A nanobody against the Luteibacter Trp operon repressor

The target was the Trp operon repressor from Luteibacter: MKRRSLDPETPSDSAETSLCEALLGLSSVEEMRAFLHDLCTPAEIEVMVDRWRVVPHLLEGRSYREIHERTAVSITTIGRVARYLNQGNGGYMAAAARRNLGGDA

The starting binder was a nanobody, numbered here sequentially and not by an antibody scheme: EVQLVESGGGVVQPGGSLRLSCAASGFTFSKNNMYWYRQAAGIERELIAHINGKGYATYVDSVKGRFTISRDNSENTMYLQMNSLRAEDTGLYYCARLQVGGYVRYYWGQGTLVTVSS

Co-folded model of the target and the binder:
């Protein structure tokens, strides 16, 4: 008797890739806002916004303390974003470059 | 001591090509994200491209499709291949490394001059 091999559908990529593809398919700020608010809790949105909003300040050369005073974002969060600009995956800079953010210090 | 030395600038006609190099020392090059900036006369330096330690690159829209950033971690060297050059690409080109700790500080090279003129 021949046993049929199961060949379950291998995820074409990770589940993370699938989420990235969904994000790339959105075509307006209003669609993106709706998707993020469905996907995330209000606290999760706030954390993401805080991390993103400090990127331009860091690229302008502002100190962590000055950024904290301007934004109320914690020094720990600011430092983490700065480390990712230095040694991270390049995602912050990819987004900043497309928006022409930052400048020389 | 951190050193960044740019080279490869020169005079070229519109539509031409140049390849810039940035030789780096004094830090762990392979772990650091690296940047190219340029500065035209009378304006602030502007970011034009970035490359992370693994070789993933990003570009501002004005150079995308014309410039290619790359790195050779074994030689501690970053490159910028510039094709289809335009007059507005004229400027002093800098490589940069960020240092973090209480704020982000840029380390710059001395720059290499690119002149695009007919």
């Amino acid at each position: 008797m021949k046993r049929r091999s199961l060949d379950p559908e291998t995820p074409s990529d990770s589940a993370e890739t699938s989420l990235c593809e969904a994000l790339l398919g959105l075509s307006s700020v209003e669609e993106m806002r709706a998707f993020l608010h469905d996907l995330c809790t209000p606290a999760e949105i706030e954390v993401m916004v805080d991390r993103w909003r400090v990127v331009p300040h860091l690229l302008e050369g502002r100190s962590y303390r000055e950024i904290h005073e301007r934004t109320a974002v914690s020094i720990t969060t600011i430092g983490r974003v700065a480390r990712y600009l230095n040694q991270g995956n390049g995602g912050y800079m990819a987004a900043a470059a497309r928006r022409n953010l930052g400048g020389d210090a | 001591e951190v050193q960044l030395v740019e080279s490869g600038g020169g005079v070229v006609q519109p539509g031409g090509s140049l390849r810039l190099s940035c030789a780096a020392s004094g830090f762990t090059f392979s772990k650091n994200n690296m940047y190219w900036y340029r500065q035209a006369a009378g304006i602030e330096r502007e970011l034009i491209a970035h490359i992370n330690g693994k070789g993933y690159a990003t570009y501002v829209d004005s150079v995308k499709g014309r410039f290619t950033i790359s790195r050779d971690n074994s030689e501690n060297t970053m490159y910028l291949q510039m094709n289809s050059l335009r007059a507005e690409d004229t400027g002093l080109y800098y490589c940069a490394r960020l240092q973090v700790g209480g704020y982000v500080r840029y380390y710059w090279g001395q720059g290499t001059l690119v002149t695009v003129s007919s």

The site centred on target Leu85, Asn86 and Gln87 at the end of a helix, the loop from Gly88 to Gly90, and Met93 and Ala94 in the next helix. The nanobody's first two binding loops, CDR1 and CDR2, covered this stretch, while CDR3 extended to target Leu58, Leu59 and Tyr64. All structures and binding changes described here were predicted by a computational model, not observed in experiments.

The first variant combined Asn33→Tyr, His50→Asn and Tyr103→Ser, and predicted affinity fell sharply from the start. Binder Asn33 in CDR1 had hydrogen-bonded to the backbone of target Leu85, His50 in CDR2 had rested against target Gly90 and Met93, and Tyr103 in CDR3 had only grazed the target. The model could not place the variant reliably, leaving the cause unclear.

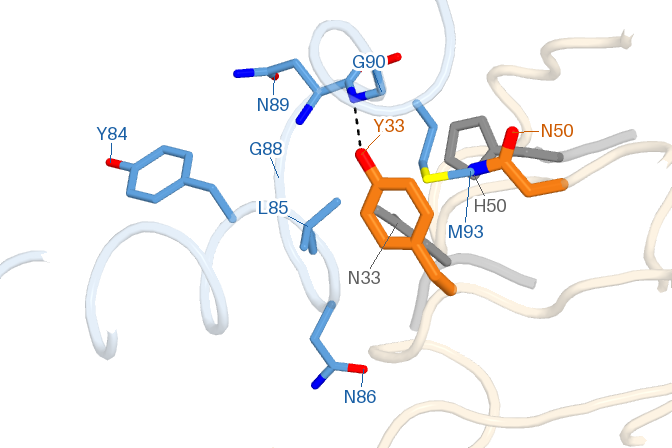
Asn33→Tyr and His50→Asn near target Leu85, Asn86, Gly90 and Met93, with old side chains gray, new ones orange and target residues blue. Only one of the repeated predictions is pictured each time, with dashes for its possible hydrogen bonds; some don't hold up in repeat predictions, and the text doesn't count them.

Pairing Tyr35→Phe with Tyr103→Ser increased predicted affinity, and this variant became the running best. Without the hydroxyl, CDR1 residue 35 lost its hydrogen bond to the backbone of target Leu85 but kept its ring against target Met93. Binder Ser103 touched the target as lightly as tyrosine had. A plain hydrophobic ring may suit the methionine better, although the two replacements were not separated here.

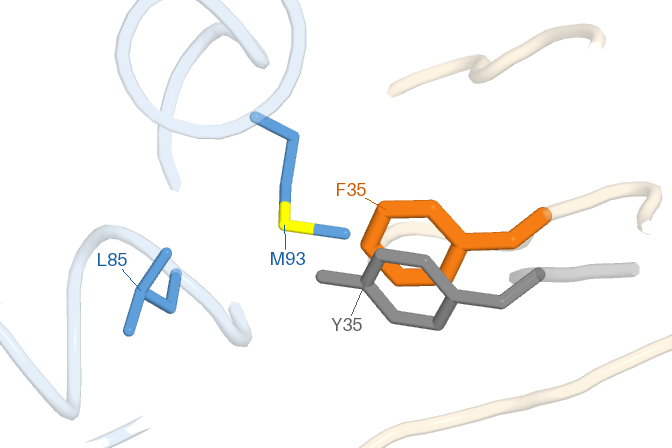
Tyr35→Phe beside target Leu85 and Met93.

With Asn33→Leu, Tyr56→Asn and Val100→Thr, the nanobody was much less likely to bind, by the model. Leucine could not supply the side-chain hydrogen bonds of binder Asn33 to the backbone of target Leu85 and Gly88. Threonine added polarity where binder Val100 had met target Ala82 and Asn86, while binder Tyr56 had only brushed target Asn89. No dependable structure emerged to distinguish these effects.

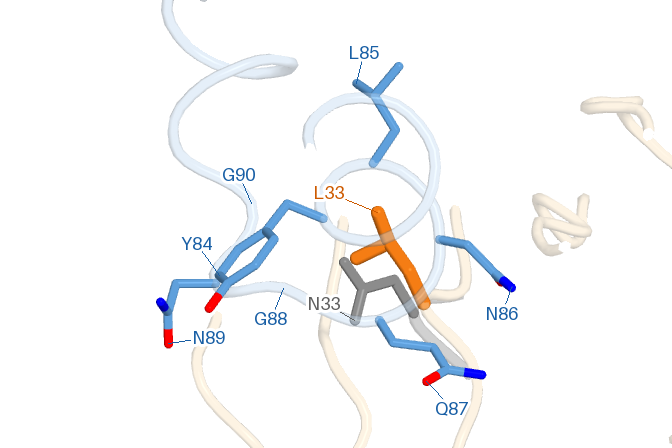
Asn33→Leu near target Leu85 through Gly88, with the variant superimposed on the earlier design's pose.

Asn52→Ser in CDR2 left predicted affinity essentially unchanged and was not kept. Serine lay against target Asn89 just as asparagine had, suggesting that either small polar side chain could serve beside this loop.

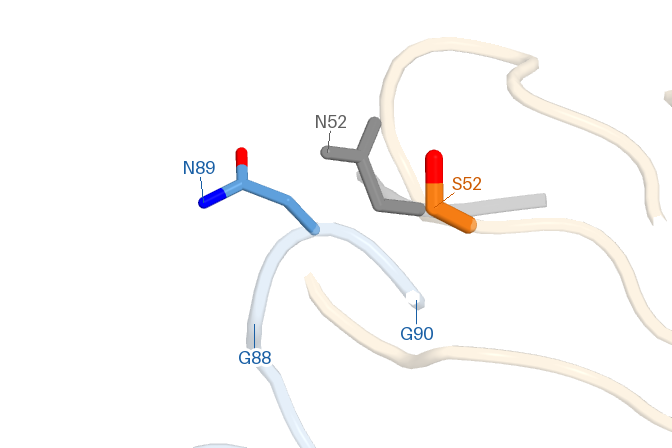
Asn52→Ser beside target Gly88, Asn89 and Gly90.

Leu98→Tyr in CDR3 was predicted to destabilize the complex severely. The binder's leucine had made a hydrophobic contact with target Leu85, and with tyrosine the model found no convincing arrangement. The longer, rigid side chain probably did not fit.

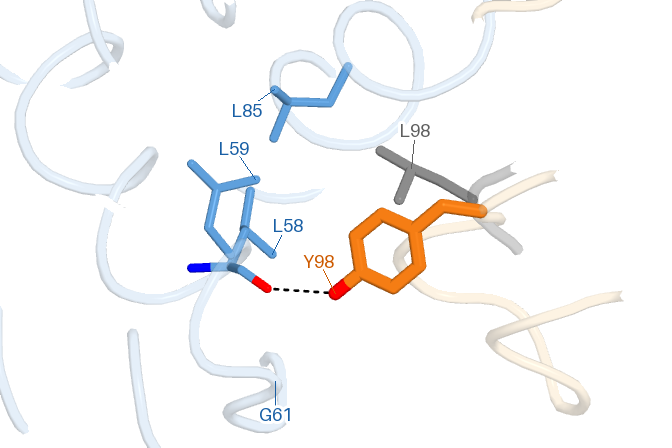
Leu98→Tyr among target Leu58, Leu59, Gly61 and Leu85.

Gly102→Trp, also in CDR3, decreased predicted affinity. Glycine had formed a backbone-to-backbone hydrogen bond with target Tyr64, which tryptophan merely skimmed. Some packing appeared elsewhere, but the salt bridge from binder Asp61 to target Arg98 was lost. Having no side chain may be what let glycine bring the backbones together.

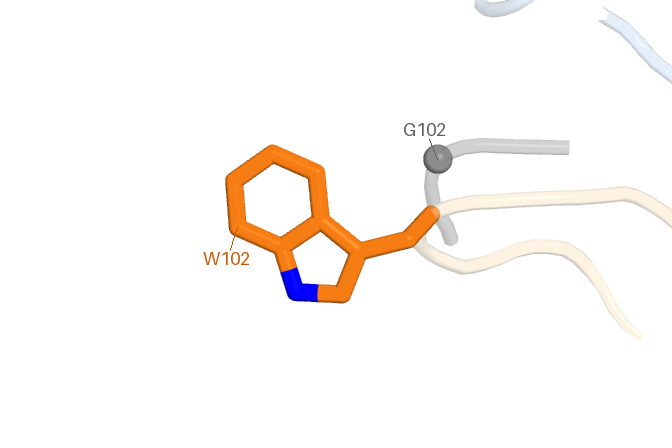
Gly102→Trp, with the old binder laid onto the new pose and no target residue near enough to draw.

After Val100→Tyr, predicted affinity dropped steeply. This CDR3 valine had sat against target Ala82 and Asn86, on one face of a helix. The variant could not be positioned with confidence, plausibly because a large ring needed more room than that face allowed.

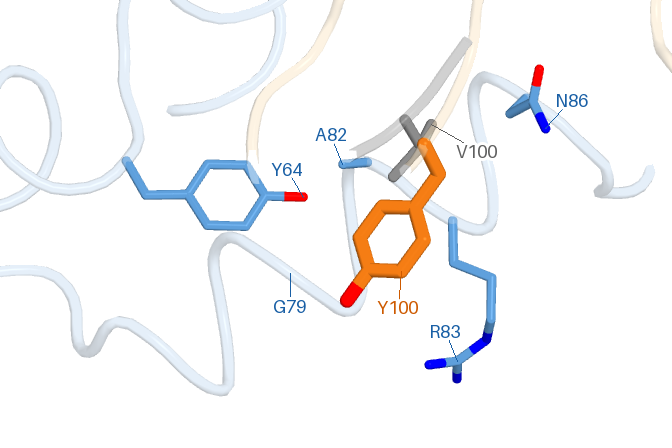
Val100→Tyr near target Tyr64, Ala82, Arg83 and Asn86.

Ser103→Leu made binding less likely, by the model. Serine had lightly touched target Gly61 through Tyr64, whereas leucine reached only Ser63 and Tyr64, and binder Asp61 again lost its salt bridge to target Arg98. Leucine may have offered little to this largely polar stretch, but such faint contacts explained the result poorly.

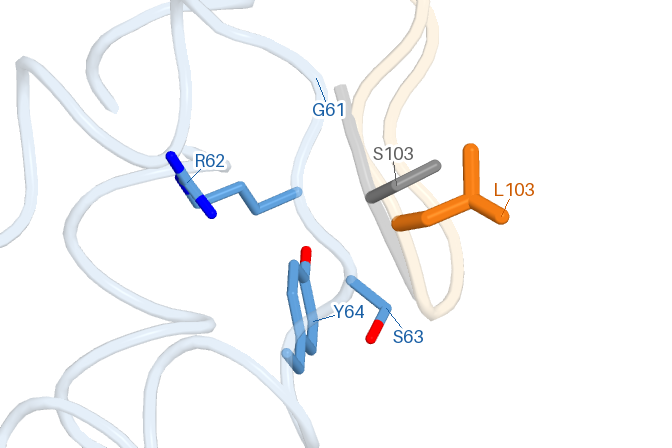
Ser103→Leu alongside target Gly61 through Tyr64.

Together, Asn32→Glu, Asn33→Val and Asn52→Ser were predicted to stabilize the complex, and all three entered the running best. In CDR1, Glu32 hydrogen-bonded to target Gln87, which the shorter asparagine had scarcely reached. Binder Val33 gave up the bonds to target Leu85 and Gly88, but kept the backbone pairing with Asn86 and packed against Gly90. Binder Ser52 stayed on target Asn89, while CDR3 lost some contacts. Since Asn52→Ser alone had been neutral, the gain probably came from one or both CDR1 replacements.

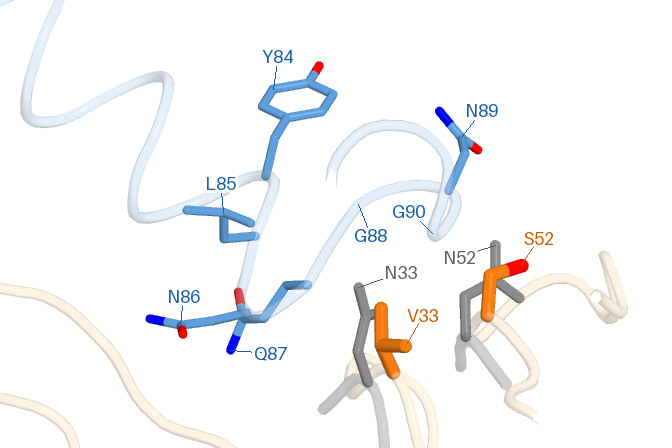
Asn33→Val and Asn52→Ser along target Tyr84 through Gly90.

Ser103→Tyr, a return to the starting residue, raised predicted affinity and was carried forward. Tyrosine made glancing contact from target Gly61 to Tyr64, where serine in this design had reached only Gly61. Elsewhere, binder Glu32 moved its hydrogen bond from target Gln87 to Asn86, and binder Leu47 met target Met93, so the benefit may have been indirect. The result also pointed to Tyr35→Phe as the helpful half of the earlier pair.

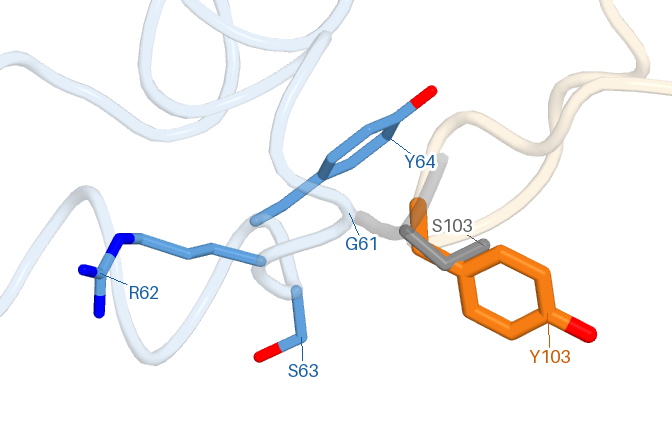
Ser103→Tyr near target Gly61 through Tyr64, with the old binder laid onto the new pose.

The variant with Val33→Leu and Ser52→Gln showed a large decrease in predicted affinity. Binder Val33 had paired its backbone with target Asn86, and binder Ser52 had lain against target Asn89. Both replacements lengthened side chains where the proteins approached closely, so crowding was plausible, though there was no reliable structure to confirm it.

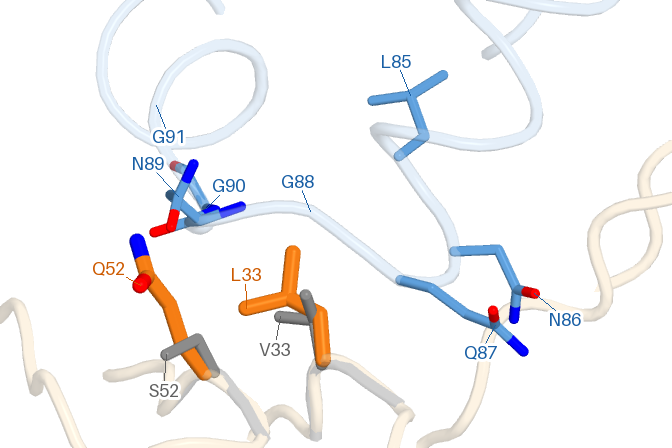
Val33→Leu and Ser52→Gln near target Leu85 through Gly91, with the variant superimposed on the earlier design's pose.

Arg97→Thr and Tyr103→Val, both in CDR3, made the nanobody far less likely to bind, by the model. The arginine had just reached target Asn86, and threonine made no consistent contact. Valine packed against target Gly61 and Ser63, but the backbone bond from binder Gly102 to target Tyr64 disappeared. The pair may have altered the shape of CDR3, at a cost that closer local packing did not repay.

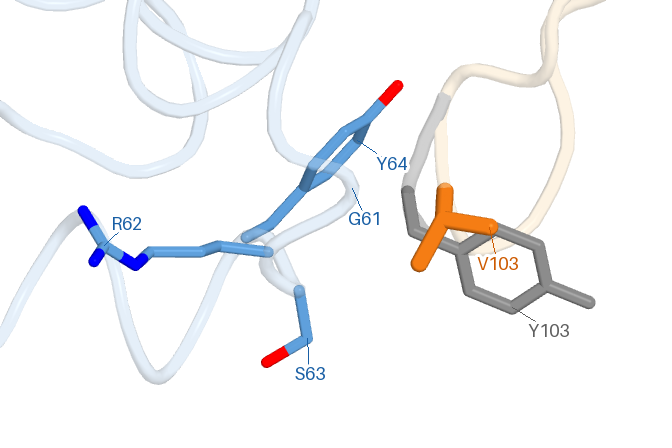
Tyr103→Val beside target Gly61, Arg62, Ser63 and Tyr64.

Restoring two starting residues through Glu32→Asn and Phe35→Tyr lowered predicted affinity. Binder Asn32 still hydrogen-bonded to target Asn86 but no longer packed against it, and binder Tyr35 regained its bond to the backbone of target Leu85. An added hydrogen bond thus did not guarantee improvement, perhaps because a polar group must shed water to make one.

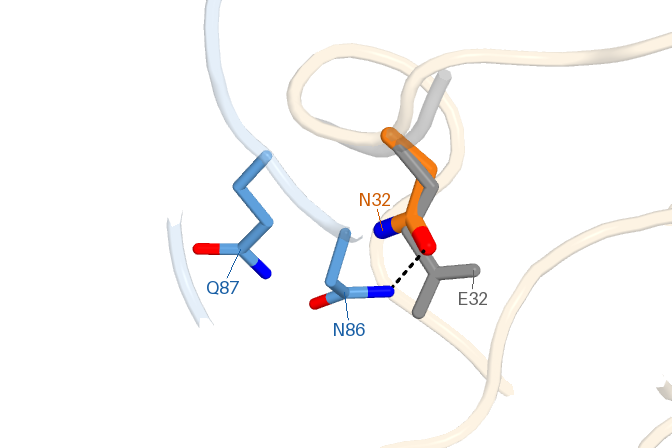
Glu32→Asn beside target Asn86 and Gln87.

Tyr103→Met with Val104→Leu was predicted to destabilize the complex greatly. Methionine found no lasting contact, and CDR3 residue 104 moved from target Leu58 and Ala82 to Leu59 and Gly61. Binder Leu98 also came off target Leu85, and binder Glu32 switched from target Asn86 to Gln87. The larger Leu104 may have displaced the loop, although its effect was not isolated.

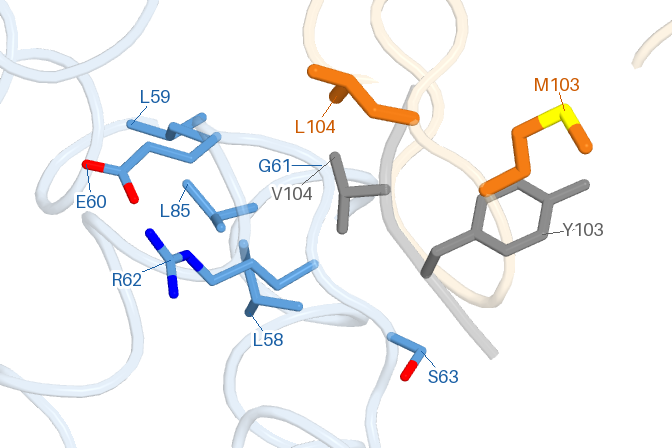
Val104→Leu and Tyr103→Met near target Leu58 through Ser63 and Leu85.

Predicted affinity decreased with His50→Thr. This CDR2 histidine had spanned target Gly90, Met93 and Ala94, whereas threonine hardly reached Gly90. Binder Tyr56 also lost its packing against target Asn89. The short side chain apparently left uncovered a surface that the ring had fitted.

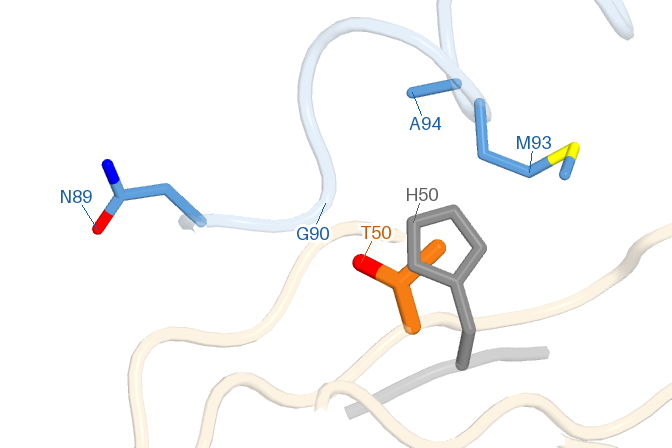
His50→Thr facing target Asn89, Gly90, Met93 and Ala94.

By the model, Glu32→Arg, Val33→Trp and Tyr56→Phe together made binding much less likely. Binder Glu32 and Val33 had both hydrogen-bonded to target Asn86, and binder Tyr56 had leaned on target Asn89. The variant had no trustworthy placement. Tryptophan's bulk beside the target backbone was a reasonable suspect, but the reversed charge or missing hydroxyl could also have contributed.

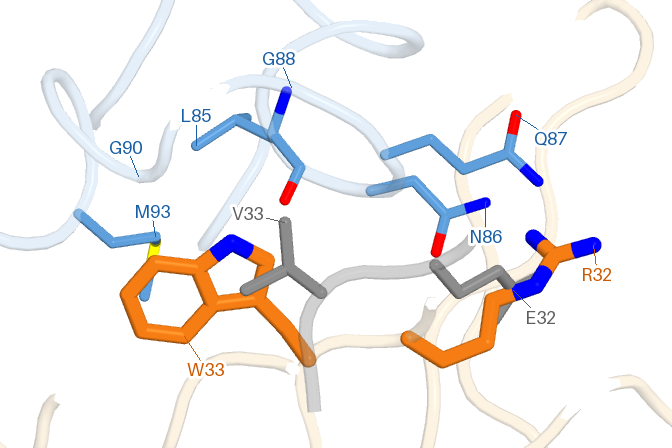
Val33→Trp and Glu32→Arg near target Leu85, Asn86, Gln87 and Gly90.

Glu32→Leu with Tyr103→Ala made no appreciable difference to predicted affinity, so the running best stayed. Binder Leu32 traded the hydrogen bond to target Asn86 for packing against Gln87, while binder Val33 and Leu98 gained packing against that asparagine. Alanine kept tyrosine's faint contacts. Neither original side chain seemed indispensable, though opposing effects could have cancelled.

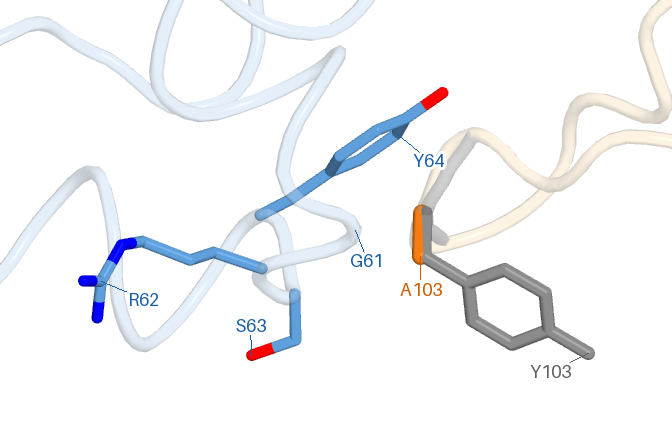
Tyr103→Ala alongside target Gly61 through Tyr64.

On its own, Tyr103→Thr was predicted to destabilize the complex. Threonine grazed only target Gly61. Binder Gln99 and Val100 gained packing, but binder Glu32 lost its hold on target Asn86, suggesting that a replacement at the rim had shifted how the nanobody sat.

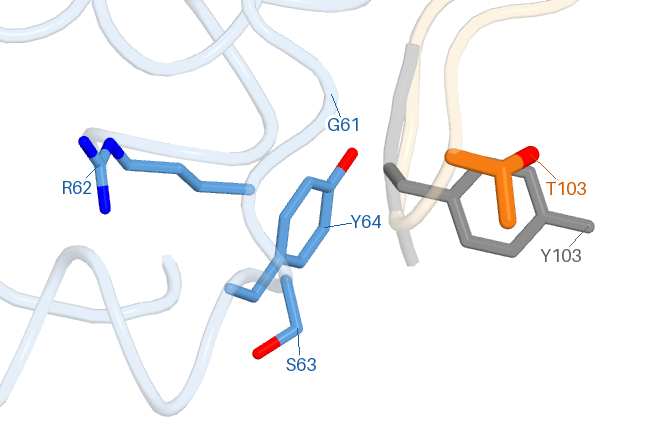
Tyr103→Thr near target Gly61 through Tyr64.

The best design overall was the variant produced by Ser103→Tyr. It differed from the start by Asn32→Glu, Asn33→Val, Tyr35→Phe and Asn52→Ser, with a confidently modelled interface and much higher predicted affinity.

Its sequence was: EVQLVESGGGVVQPGGSLRLSCAASGFTFSKEVMFWYRQAAGIERELIAHISGKGYATYVDSVKGRFTISRDNSENTMYLQMNSLRAEDTGLYYCARLQVGGYVRYYWGQGTLVTVSS

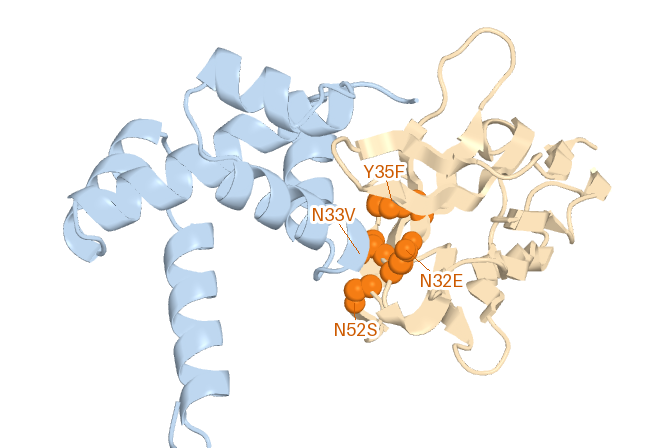
The whole final complex, with the target pale blue, the binder pale orange and side chains that differ from the start as orange spheres.

Against this target, the predictions favored a close fit around target Leu85 through Ala94. At binder position 33, compact valine preserved the backbone pairing with target Asn86, helped by glutamate at binder position 32, where leucine was also tolerated in one combination. Binder Phe35 and His50 supplied rings against target Met93, and a small polar residue at binder position 52 suited target Asn89. In CDR3, the model preferred modest aliphatic side chains, Leu98, Val100 and Val104, over the patch formed by target Leu58, Ala82 and Leu85, with binder Gly102 bonding to the backbone of target Tyr64. Tyrosine did best in single replacements at binder position 103, despite touching only lightly.

The predictions argued mainly against added bulk at close contacts: aromatic rings at binder positions 98, 100 and 102 each lowered predicted affinity, as did every combination with leucine, tyrosine or tryptophan at 33. They also disfavored shrinking binder His50 to threonine, so the favored binder kept rings where it had to reach the target and compact residues where the two proteins were already close.